This document concerns the target glyoxalase/fosfomycin resistance/dioxygenase domain-containing protein.

Target sequence: MLTDSKLVAFAATAMPEQSIDFYSNVLNLNLIADTPFALVFDANGTTLRIQKVETVTVTEYTILGWEVKNIITTARDLANKGVQFKYYANMPQDDLGIWKTPDGTMVAWFNDPDGNTLSVTQISA

Starting binder sequence, a minibinder: GLSPAERAALKAELAALEEERHPAHKTQGGIENQIAHMDLTEARKGEGGMSKEDRQAHAELKVKLKKSYAKLKPITDPLTAQINAVKAKLQ

Backbone model:
């Protein structure tokens, strides 16, 4: 049964030097290991393993997301570190790229160096 | 097998097709992400954790978003078919 097991997140990068800087310094995750095969980070107790590959096939789906307590503060911090938030046609987004759902949940999207879509979300109270 | 020149030509064709599809495909991705986050909130709050008004607003917005997605399929579907055909030749 997987109920008692920890989740390990997997992603891929063809740009390992840029990915180290992004995930370590922009996202402030703790780099555990840099091996010939992968970058390994600790993300608040979840292991994130980013495999080193020759090419990355990206999709438009969000592959990793962080639930945050204050999305405005988080988005400003990310923007100050050079993150450019993704804007979508027909989506009402503010100056920080934040979209607010009808229930009040707030979400912003951005890319990692390989073009994978990431998100930060503040679930409404 | 493919010659190096044939492989390069197919890779260039693939890149051009992906670039042509990208604006509509990105919009579809945004729509999928909006629906996914409304679904996430519904699941996290559960039965009784969302007002009827909020659930109704989610349902109405999902209908509008699905229609917007479908309006893009005449652009994206043929390009996706062409992209898949080129990828098959490169394997």
């Amino acid at each position: 049964m997987l109920t008692d097991s920890k989740l390990v997140a997997f992603a891929a990068t063809a740009m390992p030097e840029q990915s180290i800087d992004f995930y370590s310094n922009v996202l402030n995750l703790n780099l555990i290991a840099d091996t010939p095969f992968a970058l390994v980070f600790d993300a608040n107790g979840t292991t994130l393993r980013i495999q080193k590959v020759e090419t990355v096939t990206v999709t438009e789906y969000t592959i990793l997301g962080w639930e945050v307590k204050n999305i405005i503060t988080t988005a400003r911090d990310l923007a100050n570190k050079g993150v450019q938030f993704k804007y979508y046609a027909n989506m009402p987004q503010d100056d920080l790229g934040i979209w607010k759902t009808p229930d009040g949940t707030m979400v912003a999207w951005f890319n990692d160096p390989d073009g994978n879509t990431l998100s930060v979300t503040q679930i409404s109270a | 097998g493919l010659s190096p020149a044939e492989r390069a030509a197919l890779k260039a064709e693939l890149a051009a097709l992906e670039e042509e599809r990208h604006p509509a495909h990105k919009t579809q991705g945004g729509i999928e992400n909006q629906i996914a986050h409304m679904d996430l909130t519904e699941a996290r709050k559960g039965e009784g954790g969302m007002s009827k008004e909020d659930r109704q607003a989610h349902a109405e917005l999902k209908v509008k978003l699905k229609k917007s997605y479908a309006k893009l399929k005449p652009i994206t579907d043929p390009l996706t078919a062409q992209i898949n055909a080129v990828k098959a030749k490169l394997q």

Every structure, contact and change in binding described here is a computational model's prediction; none has been measured.

Trial 1. How does the His25Asn variant stack up against the starting design, the first reference, on binding?

Prediction: Roughly level, so His25 stays. Position 25 lies on the binder's helix 1, at the edge of the interface. His25 makes only slight contact with the target's Glu60, and Asn25 does the same. Both side chains are polar, and little seems to depend on which is present. The model also loses the salt bridge between binder Lys45 and target Asp103, yet the predicted ranking hardly moves; the contacts don't explain why.

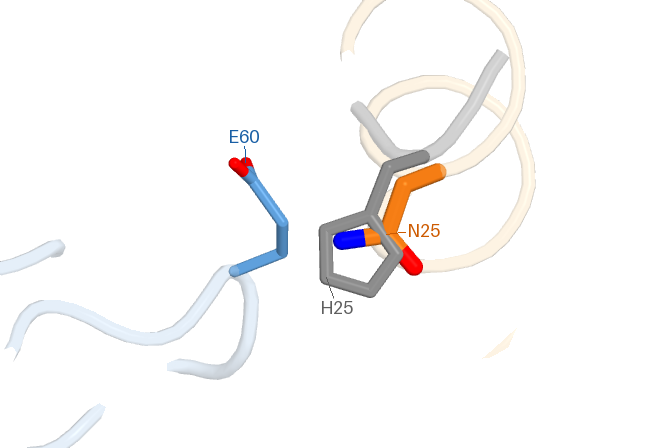
Close-up of His25Asn, with the old binder side chain in gray, the new one in orange and the target's Glu60 in blue. The close-ups each come from a single predicted structure, whose polar contacts are dashed; some don't hold up in repeat predictions, and the text doesn't count them.

Trial 2. What's the likely effect of Lys26Met/Met38Ile, two changes on the binder's helix 1?

Prediction: Likely a loss in binding, so neither change is kept. Lys26 rests against the target's Glu60 and Tyr88 and hydrogen-bonds to the backbone of Tyr87. Met26 keeps only the Tyr88 contact. Further along the helix, Met38 touches the target's Trp99, Thr101 and Pro102, while Ile38 reaches only Trp99. One plausible reason is that methionine, uncharged and nonpolar, cannot replace lysine's polar contacts. The shorter reach at position 38 may matter too, and this trial cannot separate the two.

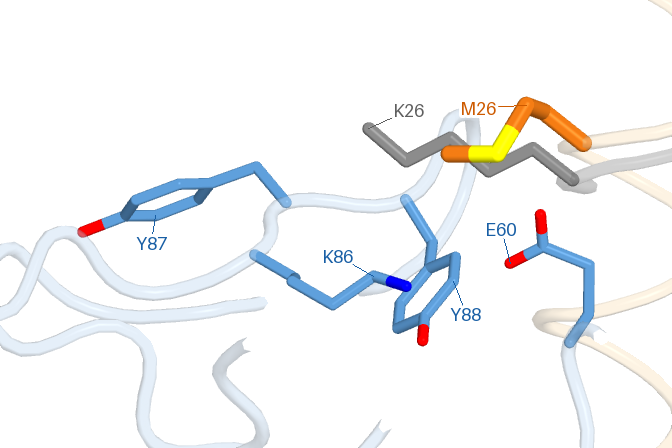
Close-up of Lys26Met, with the target's Glu60, Lys86, Tyr87 and Tyr88 drawn.

Trial 3. Imagine a version of this binder that differs from the best design so far only by Gln34Met/His37Arg. How would its affinity for the target compare?

Prediction: Much lower affinity than the reference, which stays as it was. In that reference, Gln34 lies against the target's Met91 and Trp99, and His37 sits on Val107, Trp109 and Thr121, with a hydrogen bond to Thr121. For the variant, the model finds no placement it trusts, so the new contacts cannot be read. Arginine's larger, charged side chain may suit the partly nonpolar surface under position 37 poorly, but the methionine could equally be involved.

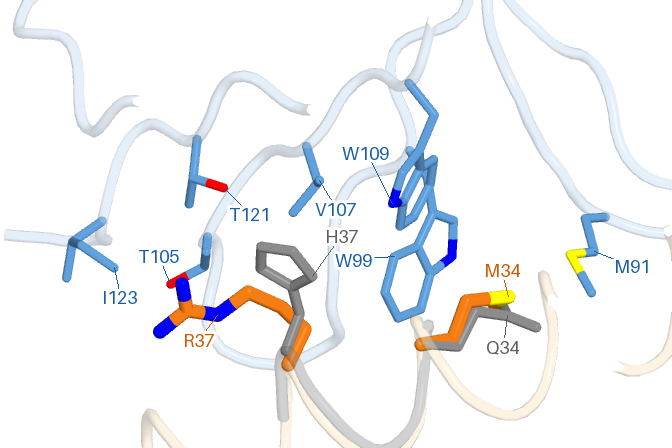
Close-up of His37Arg and Gln34Met, with the target's Met91, Trp99, Thr105, Val107, Trp109, Thr121 and Ile123 drawn.

Trial 4. Does the Glu32Arg/Lys45Val variant weaken or strengthen the association of the binder with the target?

Prediction: It weakens it, and both original residues remain. Glu32 touches the target's Tyr61; Arg32 has no lasting contact. Lys45, near the far end of helix 1, forms a salt bridge with Asp103, hydrogen-bonds to Ser124 and to the backbone of Ala125, and rests on Ser124. Val45 keeps none of this. Valine has no charge to pair with Asp103, which probably contributes to the loss, although the arginine arrives at the same time. Elsewhere, Met38 loses Thr101 and Thr41 loses its hydrogen bond to Thr105.

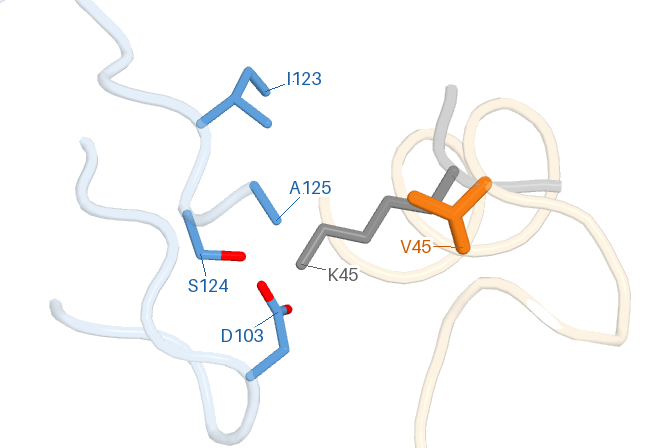
Close-up of Lys45Val, with the target's Asp103, Ile123, Ser124 and Ala125 drawn.

Trial 5. Is Lys26Tyr/His37Ala harmful or helpful to the complex with the target?

Prediction: Helpful, and both changes are carried forward. Tyr26 retains lysine's contacts with the target's Glu60 and Tyr88 and the hydrogen bond to the backbone of Tyr87, and adds contact with Lys86. Ala37 gives up most of what His37 did, keeping only light touches on Trp99, Thr101 and Val107. Nearby, Asn33 gains Tyr61 and a hydrogen bond to Tyr88, and Leu40 now meets Ile123. The smaller alanine may let the helix sit more favorably, but the trial does not show which change deserves the credit.

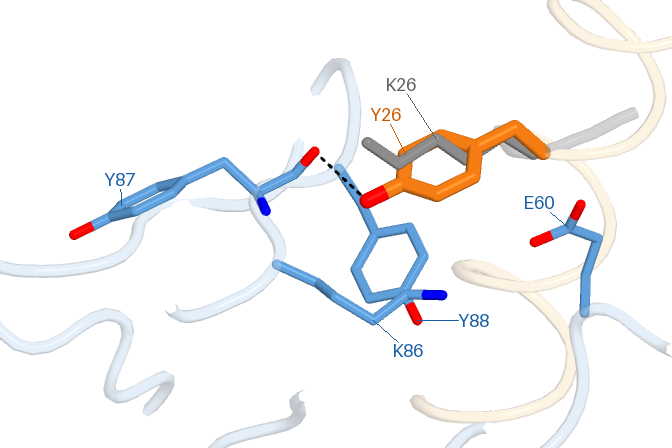
Close-up of Lys26Tyr, with the target's Glu60, Lys86, Tyr87 and Tyr88 drawn.

Trial 6. Does Leu40Val/Arg44Asn cost us anything in binding to the target?

Prediction: Yes, binding is lost by a wide margin, and the best design so far is unchanged. In it, Leu40 rests on the target's Ile123 and Arg44 forms a salt bridge with Glu67, both from helix 1. The variant has no reliable modelled placement, so its own contacts are unknown. Asparagine is neutral and cannot form arginine's salt bridge, a likely part of the problem, but the shortened side chain at position 40 may share the blame.

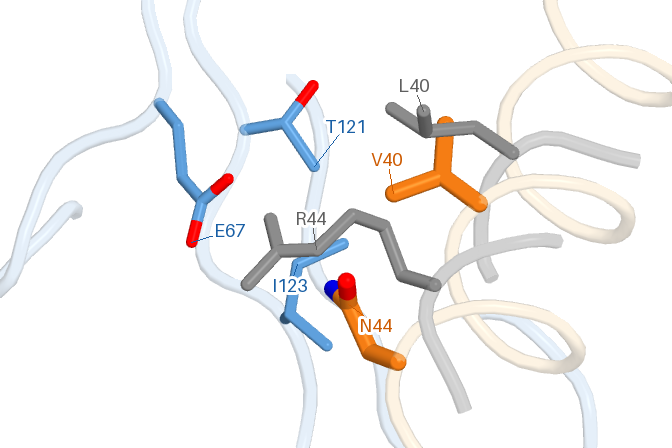
Close-up of Leu40Val and Arg44Asn, the variant laid onto the earlier design's pose, with the target's Glu67, Thr121 and Ile123 drawn.

Trial 7. How does the Lys45Tyr variant stack up against the best design so far on binding?

Prediction: Far behind it, so Lys45 stays. Here the change stands alone. Lys45 pairs with the target's Asp103, contacts and hydrogen-bonds to Ser124, and hydrogen-bonds to the backbone of Ala125. With Tyr45, the model no longer settles on a dependable arrangement. Tyrosine can hydrogen-bond but normally carries no positive charge, so the loss of charge pairing with Asp103 is a reasonable, though unproven, explanation.

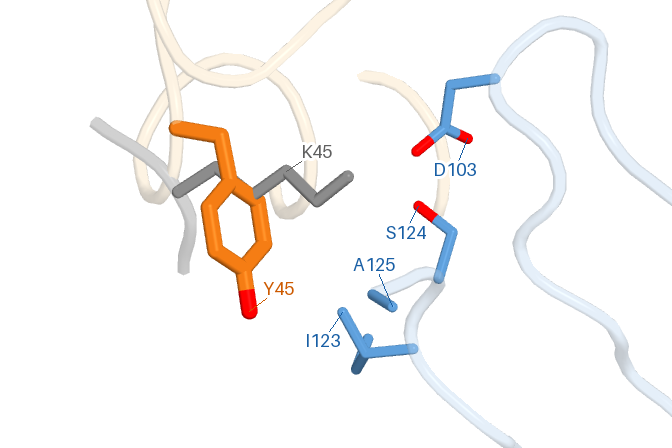
Close-up of Lys45Tyr, the variant laid onto the earlier design's pose, with the target's Asp103, Ile123, Ser124 and Ala125 drawn.

Trial 8. What's the likely effect of Thr41Ser, on the binder's helix 1?

Prediction: Likely a gain in binding, and Ser41 is carried forward. Thr41 rests on the target's Asp103 and hydrogen-bonds to Thr105. Ser41 hydrogen-bonds to both residues and rests on Thr105. Serine keeps the hydroxyl group but is smaller, which may allow a better fit here. Ala37 also gains contact with Val107, Met50 with Asp103, and His58 with the backbone of Asp103. Against that, Tyr26 loses Glu60 and Lys45 loses its hydrogen bond to the backbone of Ala125.

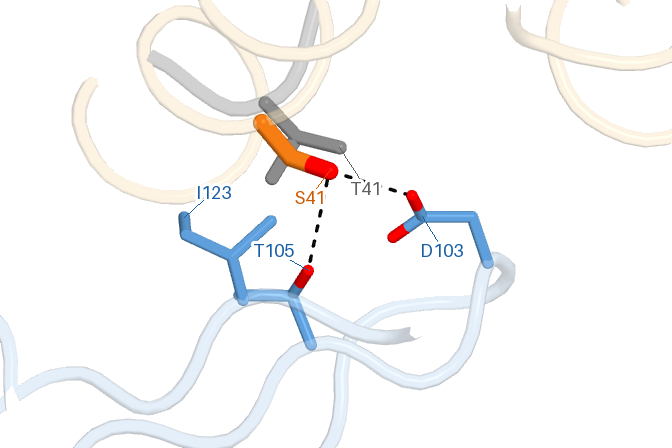
Close-up of Thr41Ser, with the target's Asp103, Thr105 and Ile123 drawn.

Trial 9. Imagine a version of this binder that differs from the best design so far only by Glu32Gln/His58Ile. How would its affinity for the target compare?

Prediction: Higher affinity than the reference, so both changes are carried forward. On helix 1, Gln32 keeps Glu32's contact with the target's Tyr61 while shedding its negative charge. On helix 2, His58 touches Pro102 and Asp103 and hydrogen-bonds to Asp103, including its backbone. Ile58 keeps the touching contacts but not the hydrogen bonds. Nonpolar isoleucine may suit Pro102, but the contacts alone don't account for the gain, and the two changes are not separated.

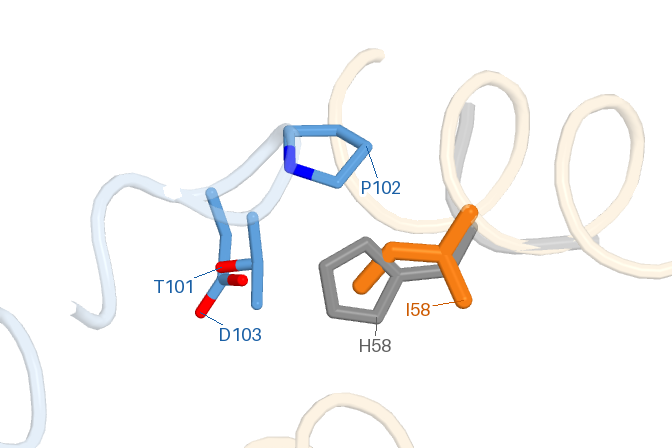
Close-up of His58Ile, with the target's Thr101, Pro102 and Asp103 drawn.

Trial 10. Does the Gln32Pro/Met38Phe variant weaken or strengthen the association of the binder with the target?

Prediction: It weakens it greatly, and neither change is kept. Pro32 loses Gln32's contact with the target's Tyr61. Phe38 still meets Trp99 and Thr101 but no longer Pro102. Proline generally fits poorly within a helix, so it may disturb helix 1, though Phe38 could also contribute. Ala37, Ser41 and Arg44 lose contacts with Val107, Thr105 and Ile123 respectively, while Lys45 gains a hydrogen bond to the backbone of Asp103.

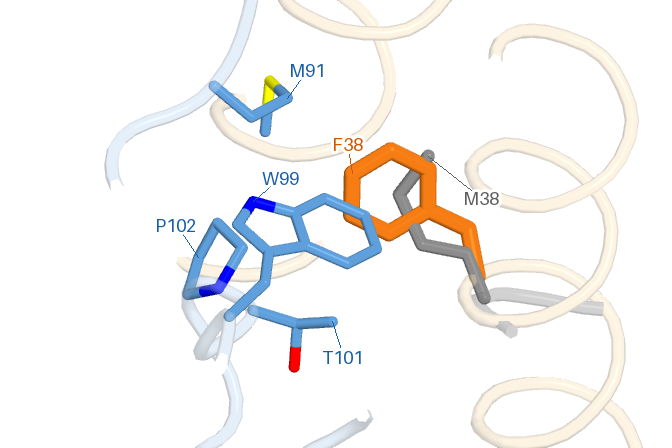
Close-up of Met38Phe, with the target's Met91, Trp99, Thr101 and Pro102 drawn.

Trial 11. Is Gln34Ile/Ser41Gln harmful or helpful to the complex with the target?

Prediction: Harmful, and strongly so; Gln34 and Ser41 remain. Yet the altered residues gain contacts. Ile34 keeps the target's Met91 and Trp99 and adds Tyr88. Gln41 keeps hydrogen bonds to Asp103 and Thr105 and adds one to Thr101, touching all of these residues. Elsewhere, Gln32 loses Tyr61, Met38 loses Pro102 and Ile58 loses Asp103. Glutamine's extra bulk at position 41 may push neighbors out of place, but the contacts don't settle the matter or separate the two changes.

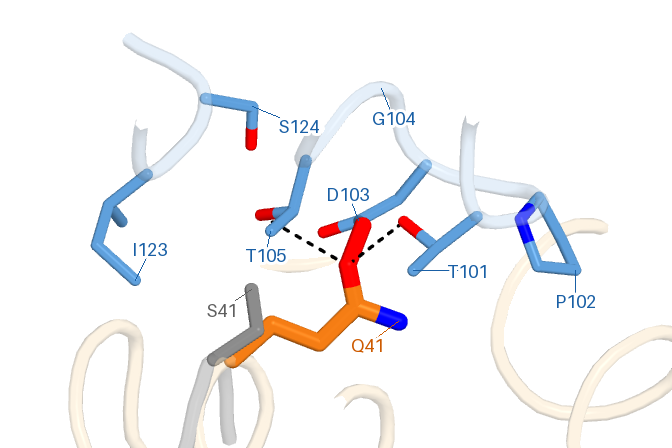
Close-up of Ser41Gln, with the target's Thr101, Pro102, Asp103, Gly104, Thr105, Ile123 and Ser124 drawn.

Trial 12. Does His25Ser/Ile58His cost us anything in binding to the target?

Prediction: No real cost; binding roughly holds, and the best design so far stays as it was. Ser25 only grazes the target's Glu60, where His25 rests on it. His58 restores the hydrogen bonds to Asp103 and its backbone while keeping contact with Pro102 and Asp103. Those regained bonds bring no clear net benefit, perhaps because Ile58 already fits well enough. A small loss at position 25 could also be hiding a small gain at 58.

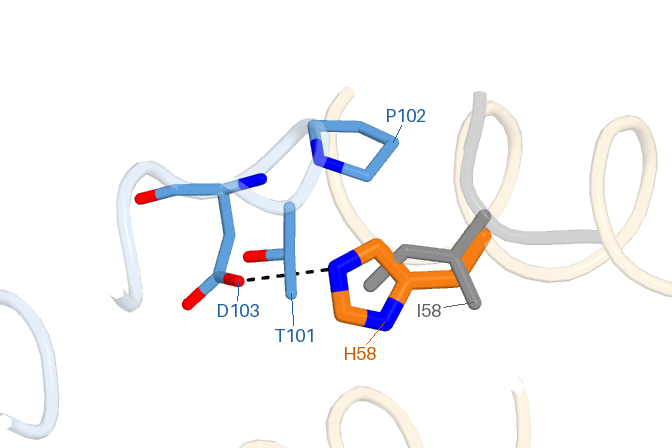
Close-up of Ile58His, with the target's Thr101, Pro102 and Asp103 drawn.

Trial 13. How does the Gly30Gln variant stack up against the best design so far on binding?

Prediction: Behind it, so Gly30 stays. Gly30, on helix 1, lightly touches the target's Tyr88 and Met91. Gln30 makes firmer contact with Tyr88, but Tyr26 loses its hydrogen bond to the backbone of Tyr87. Glycine has no side chain beyond a hydrogen, so the added bulk probably disturbs a close fit.

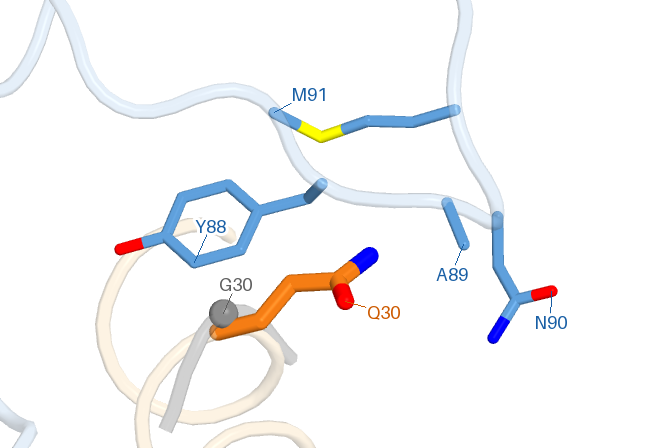
Close-up of Gly30Gln, with the target's Tyr88, Ala89, Asn90 and Met91 drawn.

Trial 14. What's the likely effect of Asn33Asp/Leu40Ala?

Prediction: Likely a loss in binding, and both original residues are kept. Asp33 still hydrogen-bonds to the target's Thr62 and its backbone and gains a hydrogen bond to Trp109, but loses the one to Tyr88. Ala40 loses Leu40's contact with Ile123, and Ala37 loses Val107. Trimming a nonpolar side chain beside Ile123 plausibly hurts, but the new negative charge at position 33 cannot be excluded as a cause.

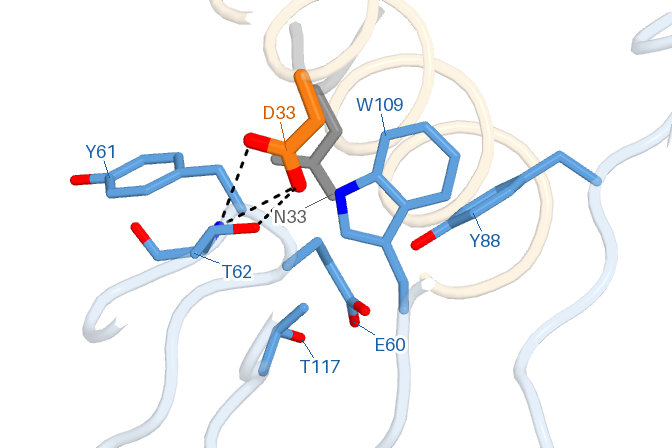
Close-up of Asn33Asp, with the target's Glu60, Tyr61, Thr62, Tyr88, Trp109 and Thr117 drawn.

Trial 15. Imagine a version of this binder that differs from the best design so far only by Arg44Lys. How would its affinity for the target compare?

Prediction: Comparable affinity, roughly unchanged, so Arg44 remains. Lys44 keeps both the salt bridge with the target's Glu67 and the contact with Ile123. Since both residues carry a positive charge, charge appears to matter more here than the exact side chain.

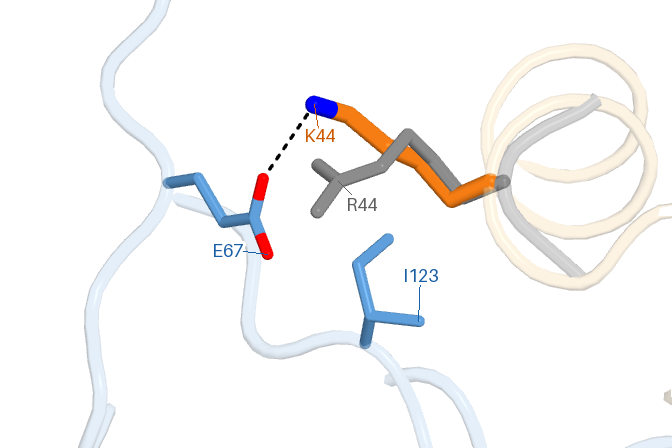
Close-up of Arg44Lys, with the target's Glu67 and Ile123 drawn.

Trial 16. Does the Asn33Leu/Ser41Ile variant weaken or strengthen the association of the binder with the target?

Prediction: It weakens it, and neither change is kept. Leu33 touches the target's Tyr61, Tyr88 and Trp109 but loses Asn33's hydrogen bonds to Thr62, its backbone and Tyr88. Ile41 touches Thr105 and Ile123 but loses Ser41's hydrogen bonds to Asp103 and Thr105. Swapping polar side chains for nonpolar ones likely leaves polar target groups less well matched, though the share owed to each position is unknown. Gln32, Ala37 and Leu40 also lose their contacts with Tyr61, Val107 and Ile123.

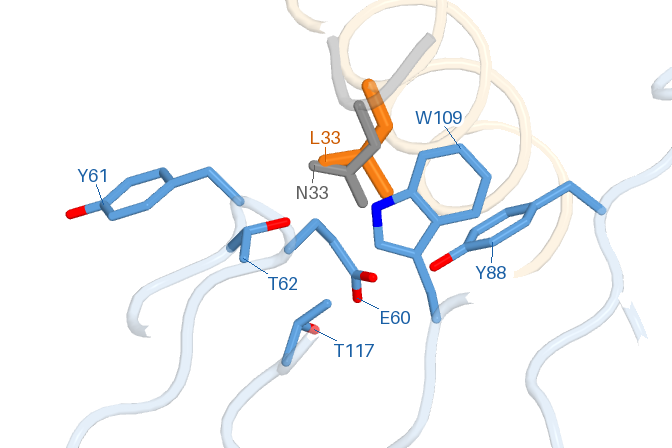
Close-up of Asn33Leu, with the target's Glu60, Tyr61, Thr62, Tyr88, Trp109 and Thr117 drawn.

Trial 17. Is Leu40Phe harmful or helpful to the complex with the target?

Prediction: Neither; roughly neutral, so Leu40 stays. Phe40 keeps contact with the target's Ile123 and adds Thr121. Lys45 gains a hydrogen bond to the backbone of Asp103, while Gln32 loses Tyr61 and Ala37 loses Val107. Both leucine and phenylalanine are nonpolar enough to suit Ile123, and the gains and losses may roughly cancel.

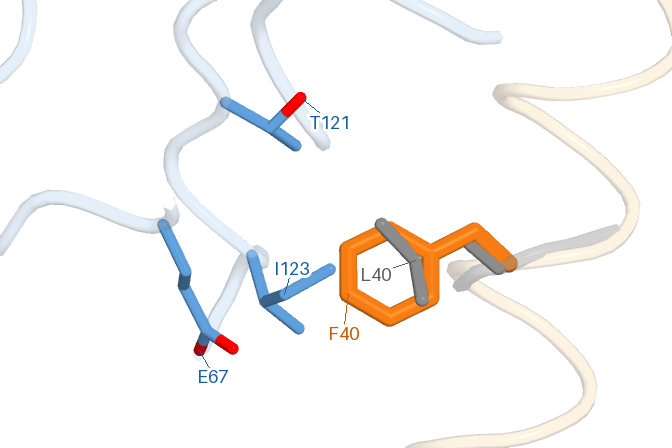
Close-up of Leu40Phe, with the target's Glu67, Thr121 and Ile123 drawn.

Trial 18. Does Tyr26Lys/Ile58His cost us anything in binding to the target?

Prediction: No clear cost; binding roughly holds, and the best design so far is kept. Lys26 loses contact with the target's Lys86 but regains Glu60, keeping Tyr88 and the hydrogen bond to the backbone of Tyr87. His58 again adds hydrogen bonds to Asp103 and its backbone. Lysine and tyrosine can both make the polar contact at position 26, which may be why the exchange is tolerated, although opposing small effects remain possible.

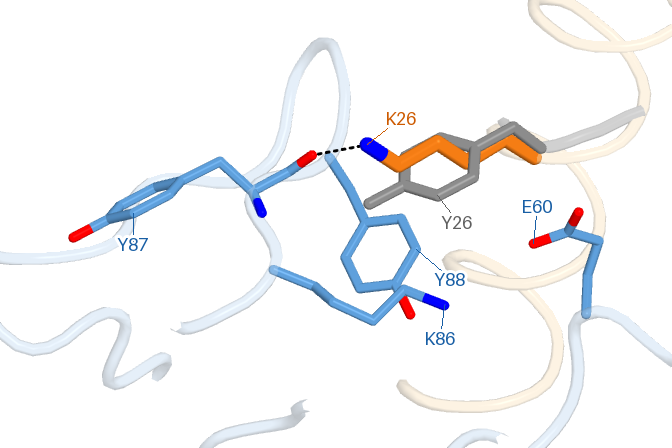
Close-up of Tyr26Lys, with the target's Glu60, Lys86, Tyr87 and Tyr88 drawn.

The overall best is therefore the design reached in trial 9, carrying Lys26Tyr/Glu32Gln/His37Ala/Thr41Ser/His58Ile relative to the start. Its predicted binding is far better than the starting design's, and the model is confident in its interface.

Final binder sequence: GLSPAERAALKAELAALEEERHPAHYTQGGIQNQIAAMDLSEARKGEGGMSKEDRQAIAELKVKLKKSYAKLKPITDPLTAQINAVKAKLQ

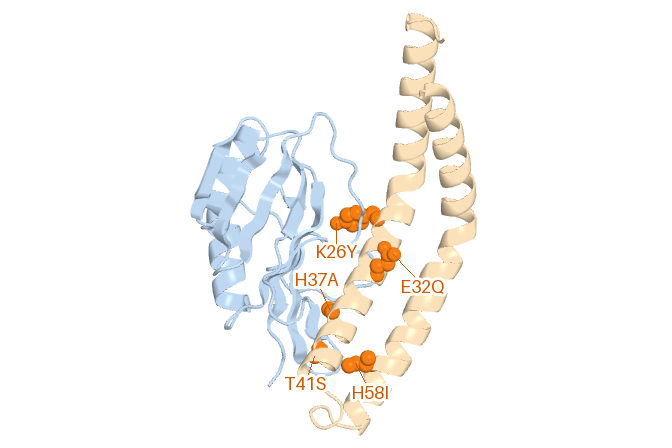
The whole final complex, with the target in pale blue, the binder in pale orange and the side chains that differ from the start as orange spheres.

What does this target want from a binder? The predictions favor a helix 1 that carries most of the interface, with helix 2 adding contacts around the target's Pro102 and Asp103.

Positive charge is favored at two places. Lys45 faces Asp103 and Ser124, and tyrosine there is predicted to be very damaging on its own. Its salt bridge is not the whole story, since trial 1 loses it without a clear penalty. At position 44, arginine and lysine both serve beside Glu67; asparagine appears only in a failed pair.

Small or polar side chains are favored at other points. Ser41 improves on threonine by itself, while glutamine and isoleucine occur there only in losing pairs. Asn33 suits the polar groups around Thr62 and Tyr88; aspartate and leucine both accompany losses, again in pairs. Gly30 is best left without a bulky side chain.

Nonpolar contact is favored at position 40, where leucine and phenylalanine perform alike beside Ile123. Met38 spans Trp99, Thr101 and Pro102, and the pairs that replace it fare worse. Position 26 accepts tyrosine or lysine, which both reach the backbone of Tyr87, whereas methionine loses that bond in a losing pair. Position 58 seems to tolerate isoleucine or histidine. Ala37 and Gln32 belong to improving pairs, so their separate value remains uncertain.

The predictions advise against removing the charge at position 45, adding bulk at position 30, or placing proline within helix 1. They also warn against judging a change by its new contacts alone: trial 11 gains several at the altered positions and still falls far behind.